# Side-chain replacements in a minibinder against a Methanofollis HEAT repeat protein

The target was a HEAT repeat domain-containing protein from Methanofollis.

Target sequence: MHHFEDKTVFQLYLSAKNDTEPMVNDIQRDAVDLLGIMAQKGNAEAYDALNALADAPMIHPLLREQIRQTARIAPPATK

Starting minibinder sequence: SDAEENELMREALEKYFGSDDPEEIKQARELAALLAFLRGMASKSPKKKKRYMEITRKAKRGDEKALEEFMKELKEIYKKNN

Here is the predicted structure of the unmutated complex.
Amino acid sequence: MHHFEDKTVFQLYLSAKNDTEPMVNDIQRDAVDLLGIMAQKGNAEAYDALNALADAPMIHPLLREQIRQTARIAPPATK
Amino acid sequence: SDAEENELMREALEKYFGSDDPEEIKQARELAALLAFLRGMASKSPKKKKRYMEITRKAKRGDEKALEEFMKELKEIYKKNN
Repeated sequence: MHHFEDKTVFQLYLSAKNDTEPMVNDIQRDAVDLLGIMAQKGNAEAYDALNALADAPMIHPLLREQIRQTARIAPPATK
Repeated sequence: SDAEENELMREALEKYFGSDDPEEIKQARELAALLAFLRGMASKSPKKKKRYMEITRKAKRGDEKALEEFMKELKEIYKKNN
């Protein structure tokens, strides 16, 4: 299980990962969008959260596509 | 955390009320959406949660009236905390 020290990132990650419903809901989509905003502002843990969500086995395919698109447009941390 | 939220509020308020730069106003809108989401997820009242989640979506869509109303609310919260 992924752990994030930034509590906002962790809360957004958990909100997006929520696997208790068979369909993607608005809270999950909003959480992914907000992680993207944090990553675009330079938050490395938010970028890592998006990648972790994209690889999670129980993520709905439509949400996974949104996650991958969101991670693509975030400015990458130079490594 | 309360310190992280307070910092986000300060940044959002400064950009929204203190700048004419369209890019900074866009960033304030994005921060407002984040702040509304966090308040909605922390709300114990289903009515408040629904209200904040609606504000999140409206701010993301560029609803100027909803954004202004929420930014005024944040301003009062920030004054109270500081």

All structures were computer models, and every effect on binding was predicted from them rather than measured.

## The middle of helix 2 and the charges of helix 3

Trial 1 made the replacement Phe37Val in the binder's helix 2, and predicted binding was greatly reduced. In the starting design, the first incumbent, the ring lay against target Leu12, Ser15, Ile27, Asp30, Ala31 and Leu34. With valine, the binder could not be placed reliably on the target. The short side chain probably left much of this largely nonpolar pocket empty.

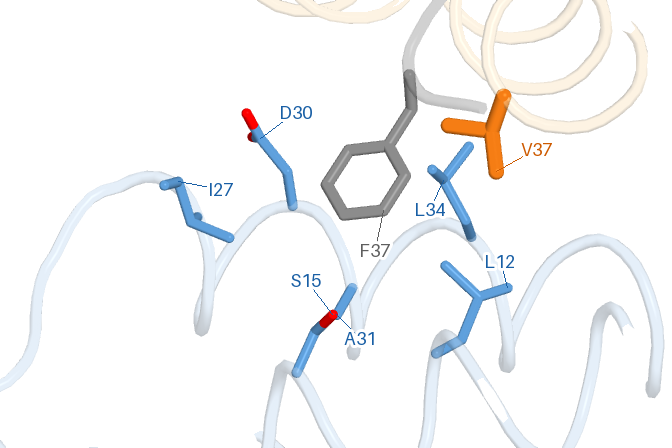
Phe37Val, with the old side chain in gray, the new one in orange, and target Leu12, Ser15, Ile27, Asp30, Ala31 and Leu34 in blue. Throughout, dashed lines are the polar contacts of just the one model drawn; the text counts only contacts that most of the models share.

Trial 2 combined Glu30Arg in helix 2 with Arg57Val in helix 3, and scored below the incumbent. Binder Glu30 had rested on target Ile37, while Arg57 had grazed target Asp26 and Asp30. The variant's position was uncertain. Removing a positive charge near the aspartates, or adding one near target Lys41, could each have contributed.

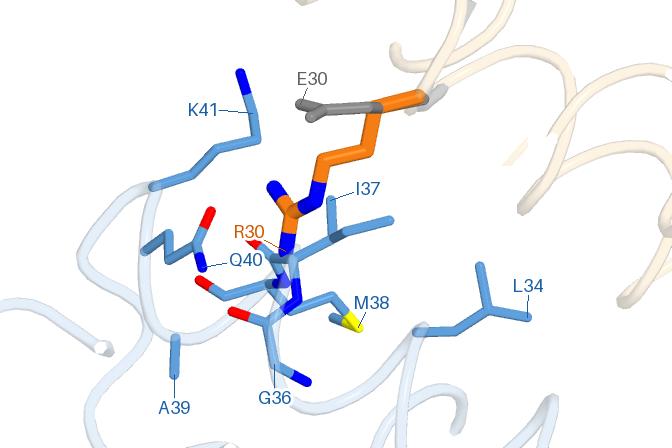
Glu30Arg, overlaid on the incumbent's pose, near target Leu34, Ile37, Met38 and Lys41.

In trial 3, Arg57Asn and Lys60Glu, both in helix 3, brought a large predicted loss. Binder Lys60 had formed salt bridges with target Asp30 and Asp33, close to Arg57. No dependable complex emerged for the variant. Together the replacements removed two positive charges and set a negative one beside an acidic patch, probably turning attraction into repulsion.

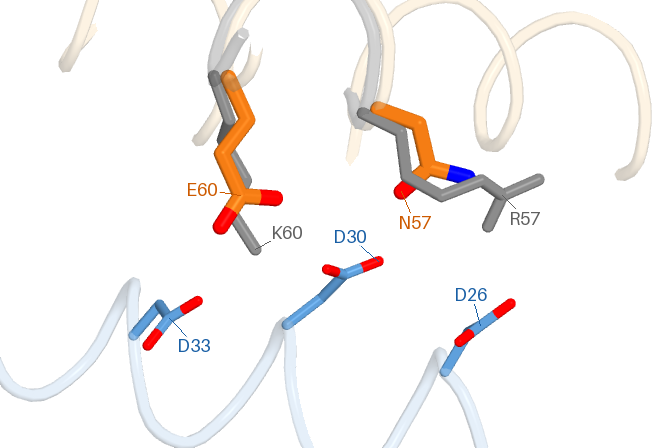
Arg57Asn and Lys60Glu, overlaid on the incumbent's pose, with target Asp26, Asp30 and Asp33.

Trial 4 paired Phe37Ile with Leu38Asn in helix 2, and predicted affinity fell steeply. Binder Phe37 had occupied the pocket and Leu38 had leaned on target Thr8, whereas the variant had no well-defined placement. Losing the ring and making its neighbour polar could both have reduced hydrophobic burial.

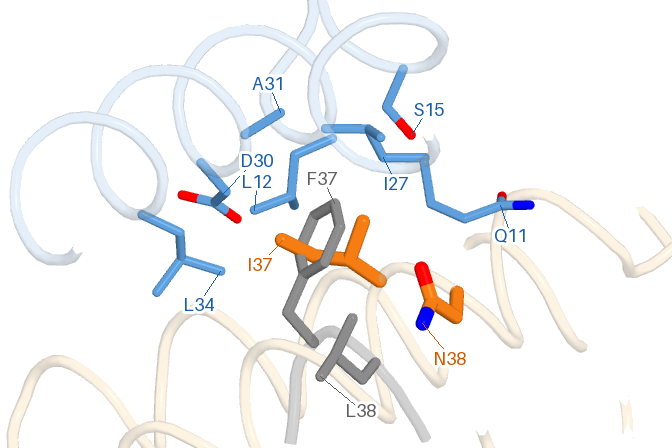
Phe37Ile and Leu38Asn, with target residues including Gln11, Leu12, Ile27 and Leu34.

Trial 5, Phe37Leu alone, was predicted to diminish binding severely. The ring's pocket contacts gave way to an unreliable model of the complex. Leucine is hydrophobic and, unlike valine or isoleucine, unbranched at its beta carbon. The result therefore suggested that the pocket needed the size or flat shape of phenylalanine as well as its nonpolar character.

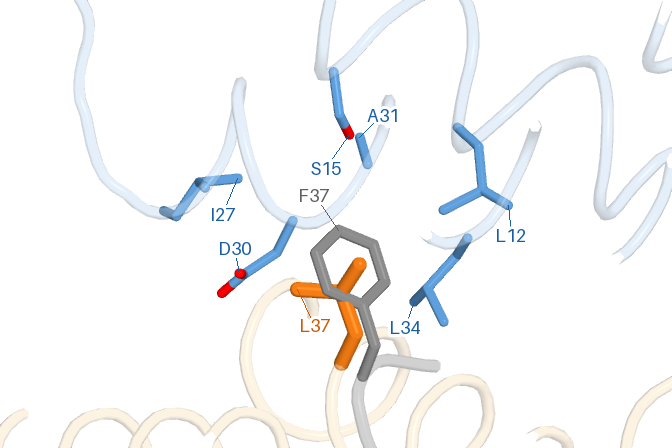
Phe37Leu among target Leu12, Ser15, Ile27, Asp30, Ala31 and Leu34.

## Around the target's Asp26 to Lys41 stretch

With Glu30Phe and Lys60Arg in trial 6, predicted binding was reduced. Binder Phe30 kept the contact with target Ile37 and also reached Leu34, Met38 and Lys41, while Arg60 preserved the bridges to target Asp30 and Asp33. In helix 1, binder Glu11 lost its salt bridge to target Lys41, although the like-charge approaches of binder Glu4 to target Asp6 and binder Lys15 to target Lys41 also disappeared. These mixed changes gave no clear cause, and showed that broader contact need not mean better predicted binding.

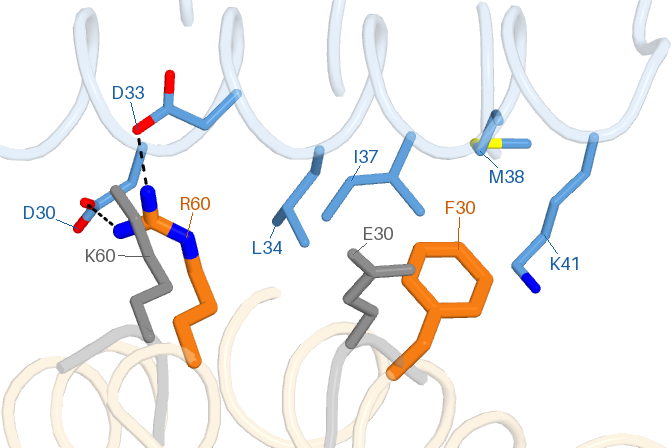
Glu30Phe and Lys60Arg, with target Asp30, Asp33, Leu34, Ile37, Met38 and Lys41.

Trial 7 introduced Leu31Glu and Leu34Tyr in helix 2, and scored far below the incumbent. Binder Leu31 had only brushed target Lys41, but binder Leu34 had nestled among target Thr8, Leu12, Leu34 and Met38. The variant found no convincing fit. Tyrosine may have been too bulky or polar there, though the glutamate's effect could not be separated.

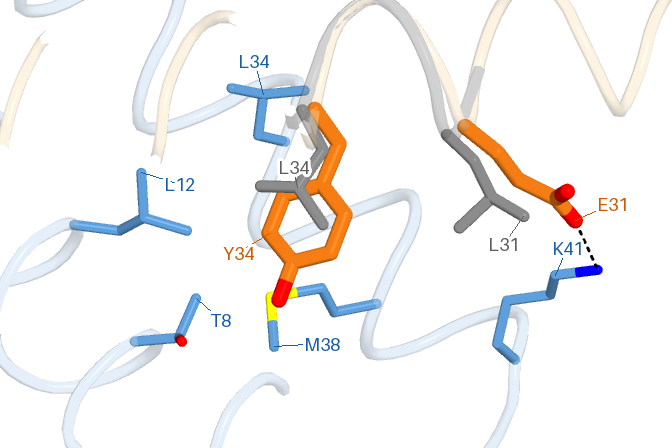
Leu31Glu and Leu34Tyr, with target Thr8, Leu12, Leu34, Met38 and Lys41.

Trial 8 tested Arg57Leu by itself, and predicted affinity fell sharply. The arginine had made only marginal contact with target Asp26 and Asp30, yet with leucine the binder's placement became uncertain. Charges attract without close packing, so Arg57 probably contributed more than its light contact implied.

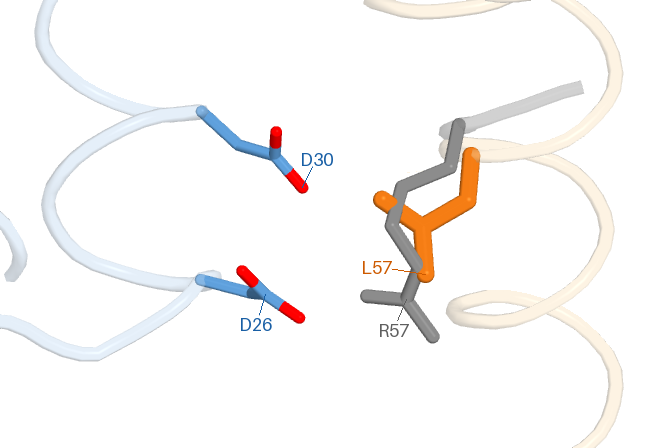
Arg57Leu beside target Asp26 and Asp30.

In trial 9, Leu34Ile in helix 2 greatly improved predicted binding. The isoleucine kept contact with target Leu34 and Met38 but gave up Thr8 and Leu12, and the bridge from binder Glu11 to target Lys41 was lost. Those contacts did not explain the gain. Isoleucine has the same volume as leucine but branches nearer the backbone, which may have let the helix sit more comfortably. This variant became the incumbent, and Ile34 was carried forward.

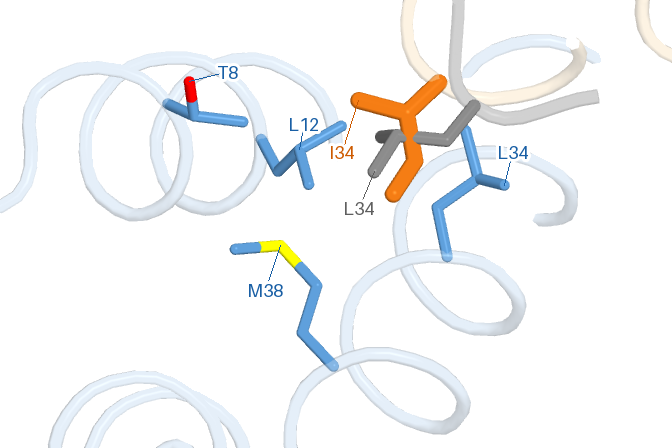
Leu34Ile, with target Thr8, Leu12, Leu34 and Met38.

Trial 10 made Gln27Glu and Glu30Gln in helix 2, leaving predicted binding essentially unchanged. Binder position 27 went from a glancing contact with target Lys41 to a salt bridge, and Gln30 lay on target Ile37 as the glutamate had. Binder Leu38 lost the contact it made with target Gln11 in the incumbent. Moving a negative charge about one helical turn may have been an even trade, and neither replacement was kept.

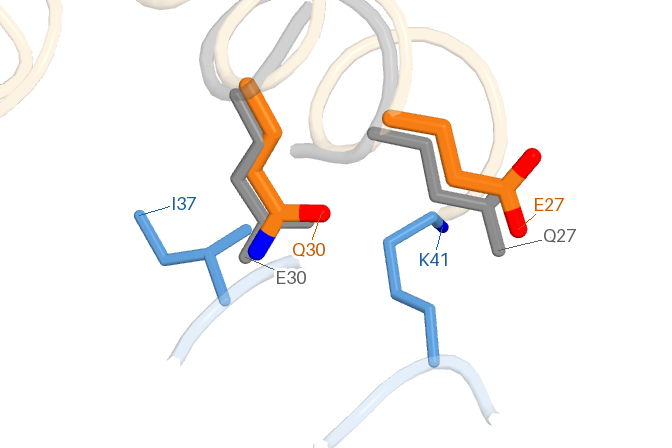
Gln27Glu and Glu30Gln near target Ile37 and Lys41.

Trial 11, Lys60Asn, produced a large predicted loss. The salt bridges to target Asp30 and Asp33 vanished, and the shorter, neutral asparagine merely skimmed target Leu34 and Ile37. As a single replacement, it isolated the value of binder Lys60, most likely its ability to carry a positive charge out to both aspartates.

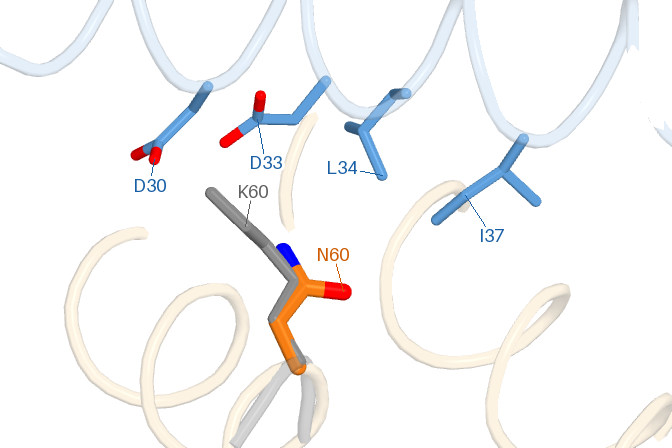
Lys60Asn, with target Asp30, Asp33, Leu34 and Ile37.

Trial 12 applied Phe37Val to the Ile34 incumbent and scored far below it. Without the ring between target Leu12, Ile27 and their neighbours, no trustworthy arrangement was found. The improvement at binder position 34 evidently could not make up for a small side chain in the pocket.

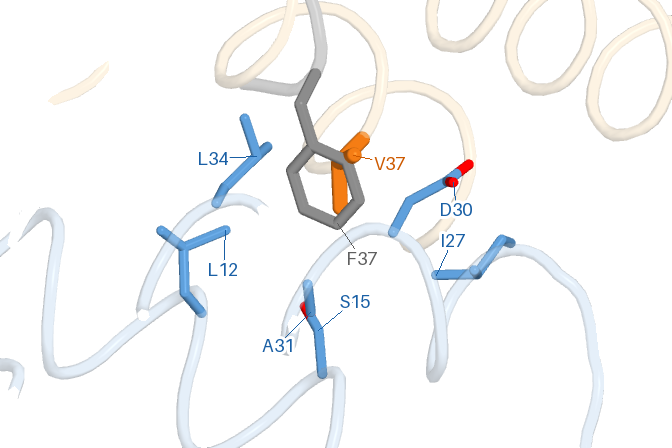
Phe37Val among target Leu12, Ser15, Ile27, Asp30, Ala31 and Leu34.

## The binder's amino-terminal region and the faces of helices 2 and 3

Trial 13 joined Ser1Trp, in the binder's amino-terminal loop, to Glu30Phe, and predicted binding was much reduced. Ser1 had lightly met target Lys7, whereas tryptophan held no consistent contact. Phe30 lay on target Ile37, as Glu30 had. Both variants containing Phe30 had now lost ground, perhaps for want of a negative charge near target Lys41, but each carried a second replacement.

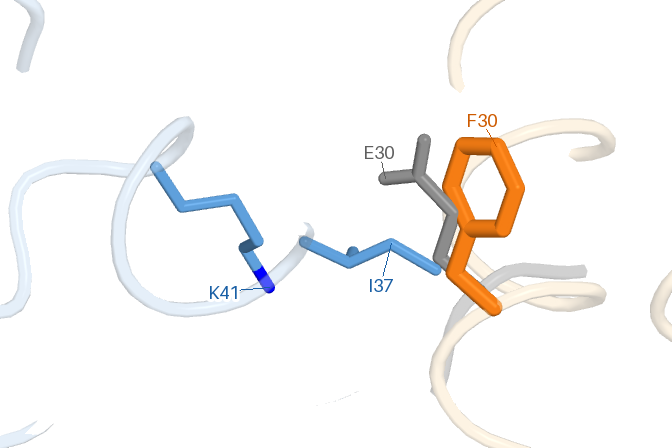
Glu30Phe beside target Ile37 and Lys41.

In trial 14, Leu8Asp in helix 1 and Lys60Asp in helix 3 were predicted to diminish binding heavily. Binder Leu8 had been just within reach of target Thr8, and Lys60 had bridged target Asp30 and Asp33. The variant could not be positioned with confidence. Repulsion between aspartates was a plausible cause, although the new charge at position 8 might have added to it.

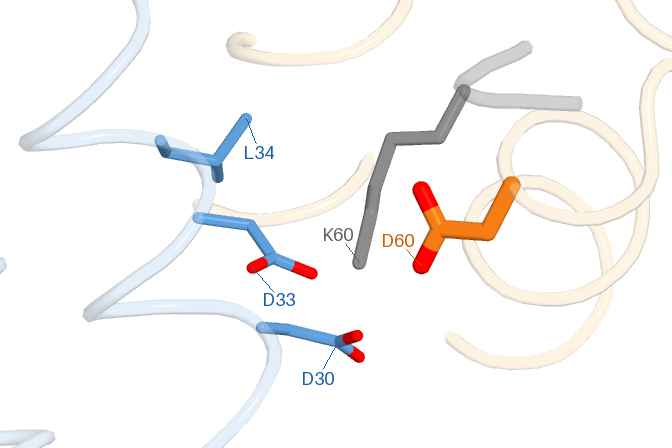
Lys60Asp, overlaid on the incumbent's pose, with target Asp30, Asp33 and Leu34.

Trial 15 combined Gln27Tyr with Lys60Arg, and predicted affinity fell a long way. The tyrosine made fuller contact with target Lys41 than glutamine had, and binder Glu4 gained a hydrogen bond to the backbone of target Lys7. Arg60, however, bridged target Asp33 without Asp30. Arginine's broader tip may have suited this site less well, but it had kept both bridges in trial 6 and was never tested alone.

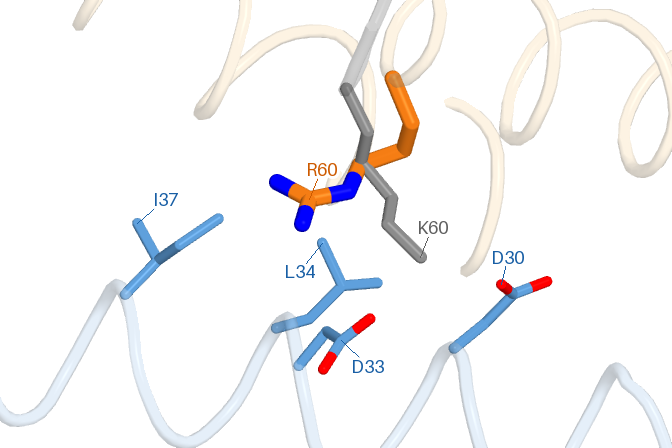
Lys60Arg, with target Asp30, Asp33, Leu34 and Ile37.

Trial 16 paired Leu8Met with Gln27Glu, and predicted affinity rose. Before and after, binder position 8 only grazed target Thr8 and position 27 only grazed target Lys41, so these contacts offered no explanation. Glutamate may have attracted the lysine from a distance, or flexible methionine may have settled better at the edge. Neither could be credited alone, and both were carried into the new incumbent.

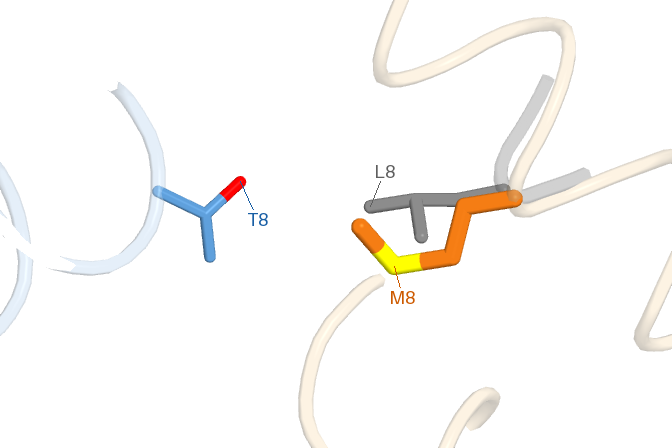
Leu8Met next to target Thr8.

Trial 17 made Phe37Ile in that incumbent, at a large predicted loss. The phenylalanine had still filled the same target pocket, and the isoleucine variant lacked a reliable binding geometry. Unlike trial 4, this showed that the replacement was damaging even with binder Leu38 intact.

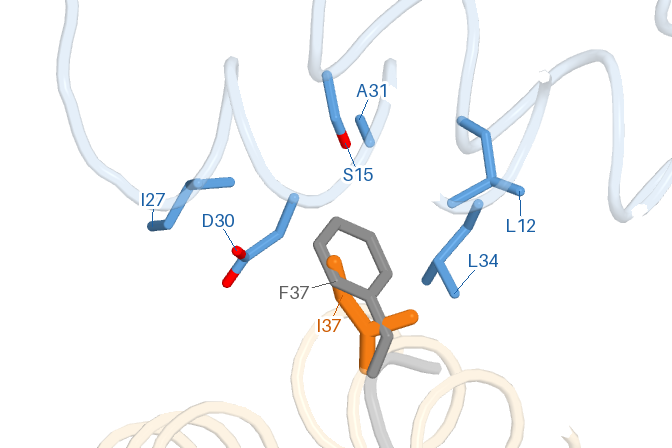
Phe37Ile among target Leu12, Ser15, Ile27, Asp30, Ala31 and Leu34.

Trial 18, Phe37Leu, scored far below the incumbent. Where the ring had spanned the pocket from target Leu12 to Ile27, leucine left the complex poorly defined. As in trial 5, a smaller aliphatic side chain seemed unable to supply the same surface.

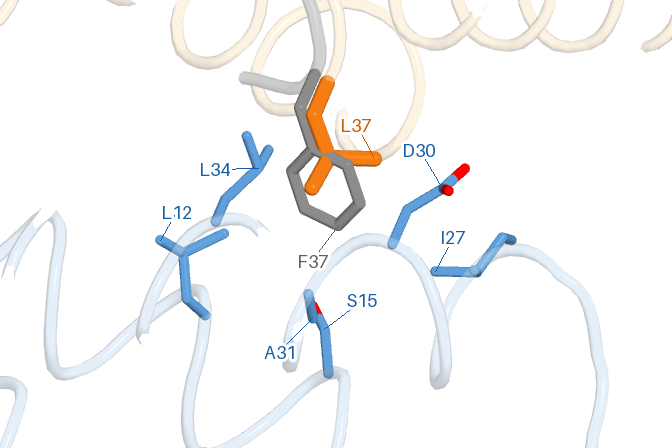
Phe37Leu, with target Leu12, Ser15, Ile27, Asp30, Ala31 and Leu34.

## The interface as a whole

The best design came from trial 16. It carried Leu8Met, Gln27Glu and Leu34Ile, and its predicted binding was greatly improved over the start.

Final sequence: SDAEENEMMREALEKYFGSDDPEEIKEARELAAILAFLRGMASKSPKKKKRYMEITRKAKRGDEKALEEFMKELKEIYKKNN

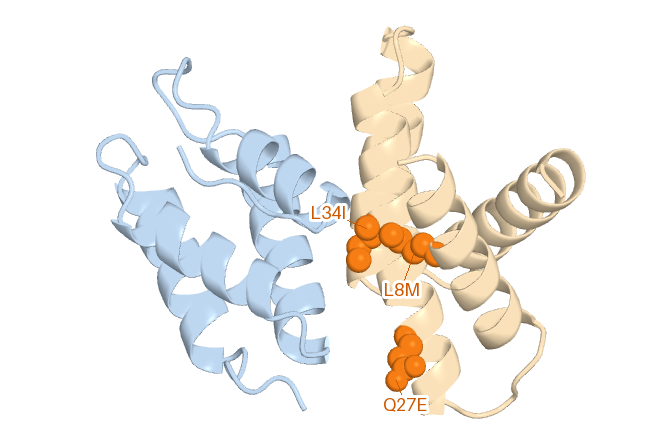
The whole final complex, with the target in pale blue, the binder in pale orange and the side chains that differ from the start as orange spheres.

In this confidently modelled complex, helix 2 supplied the nonpolar centre. Binder Phe37 filled the pocket, Ile34 met target Leu34 and Met38, Leu38 met target Gln11, and Met41 met target Ile27. From helix 3, Arg57 formed salt bridges with target Asp26 and Asp30, and Lys60 with target Asp30 and Asp33. At the edges, binder Glu30 lay on target Ile37 and bridged Lys41, while binder Ser1 and Glu4 rested on target Lys7, with Glu4 still near the like charge of target Asp6.

The predictions favored a binder with phenylalanine at position 37, isoleucine at 34, and long, positive side chains facing the target's aspartates, namely arginine at 57 and lysine at 60. More tentatively, they favored a negative charge near target Lys41, from position 27 or 30. They argued against smaller aliphatic residues at 37, neutral ones at 57, and neutral or acidic ones at 60. Aromatic residues at 27, 30 or 34 and arginine at 60 also appeared only in poorer variants, though always alongside another replacement.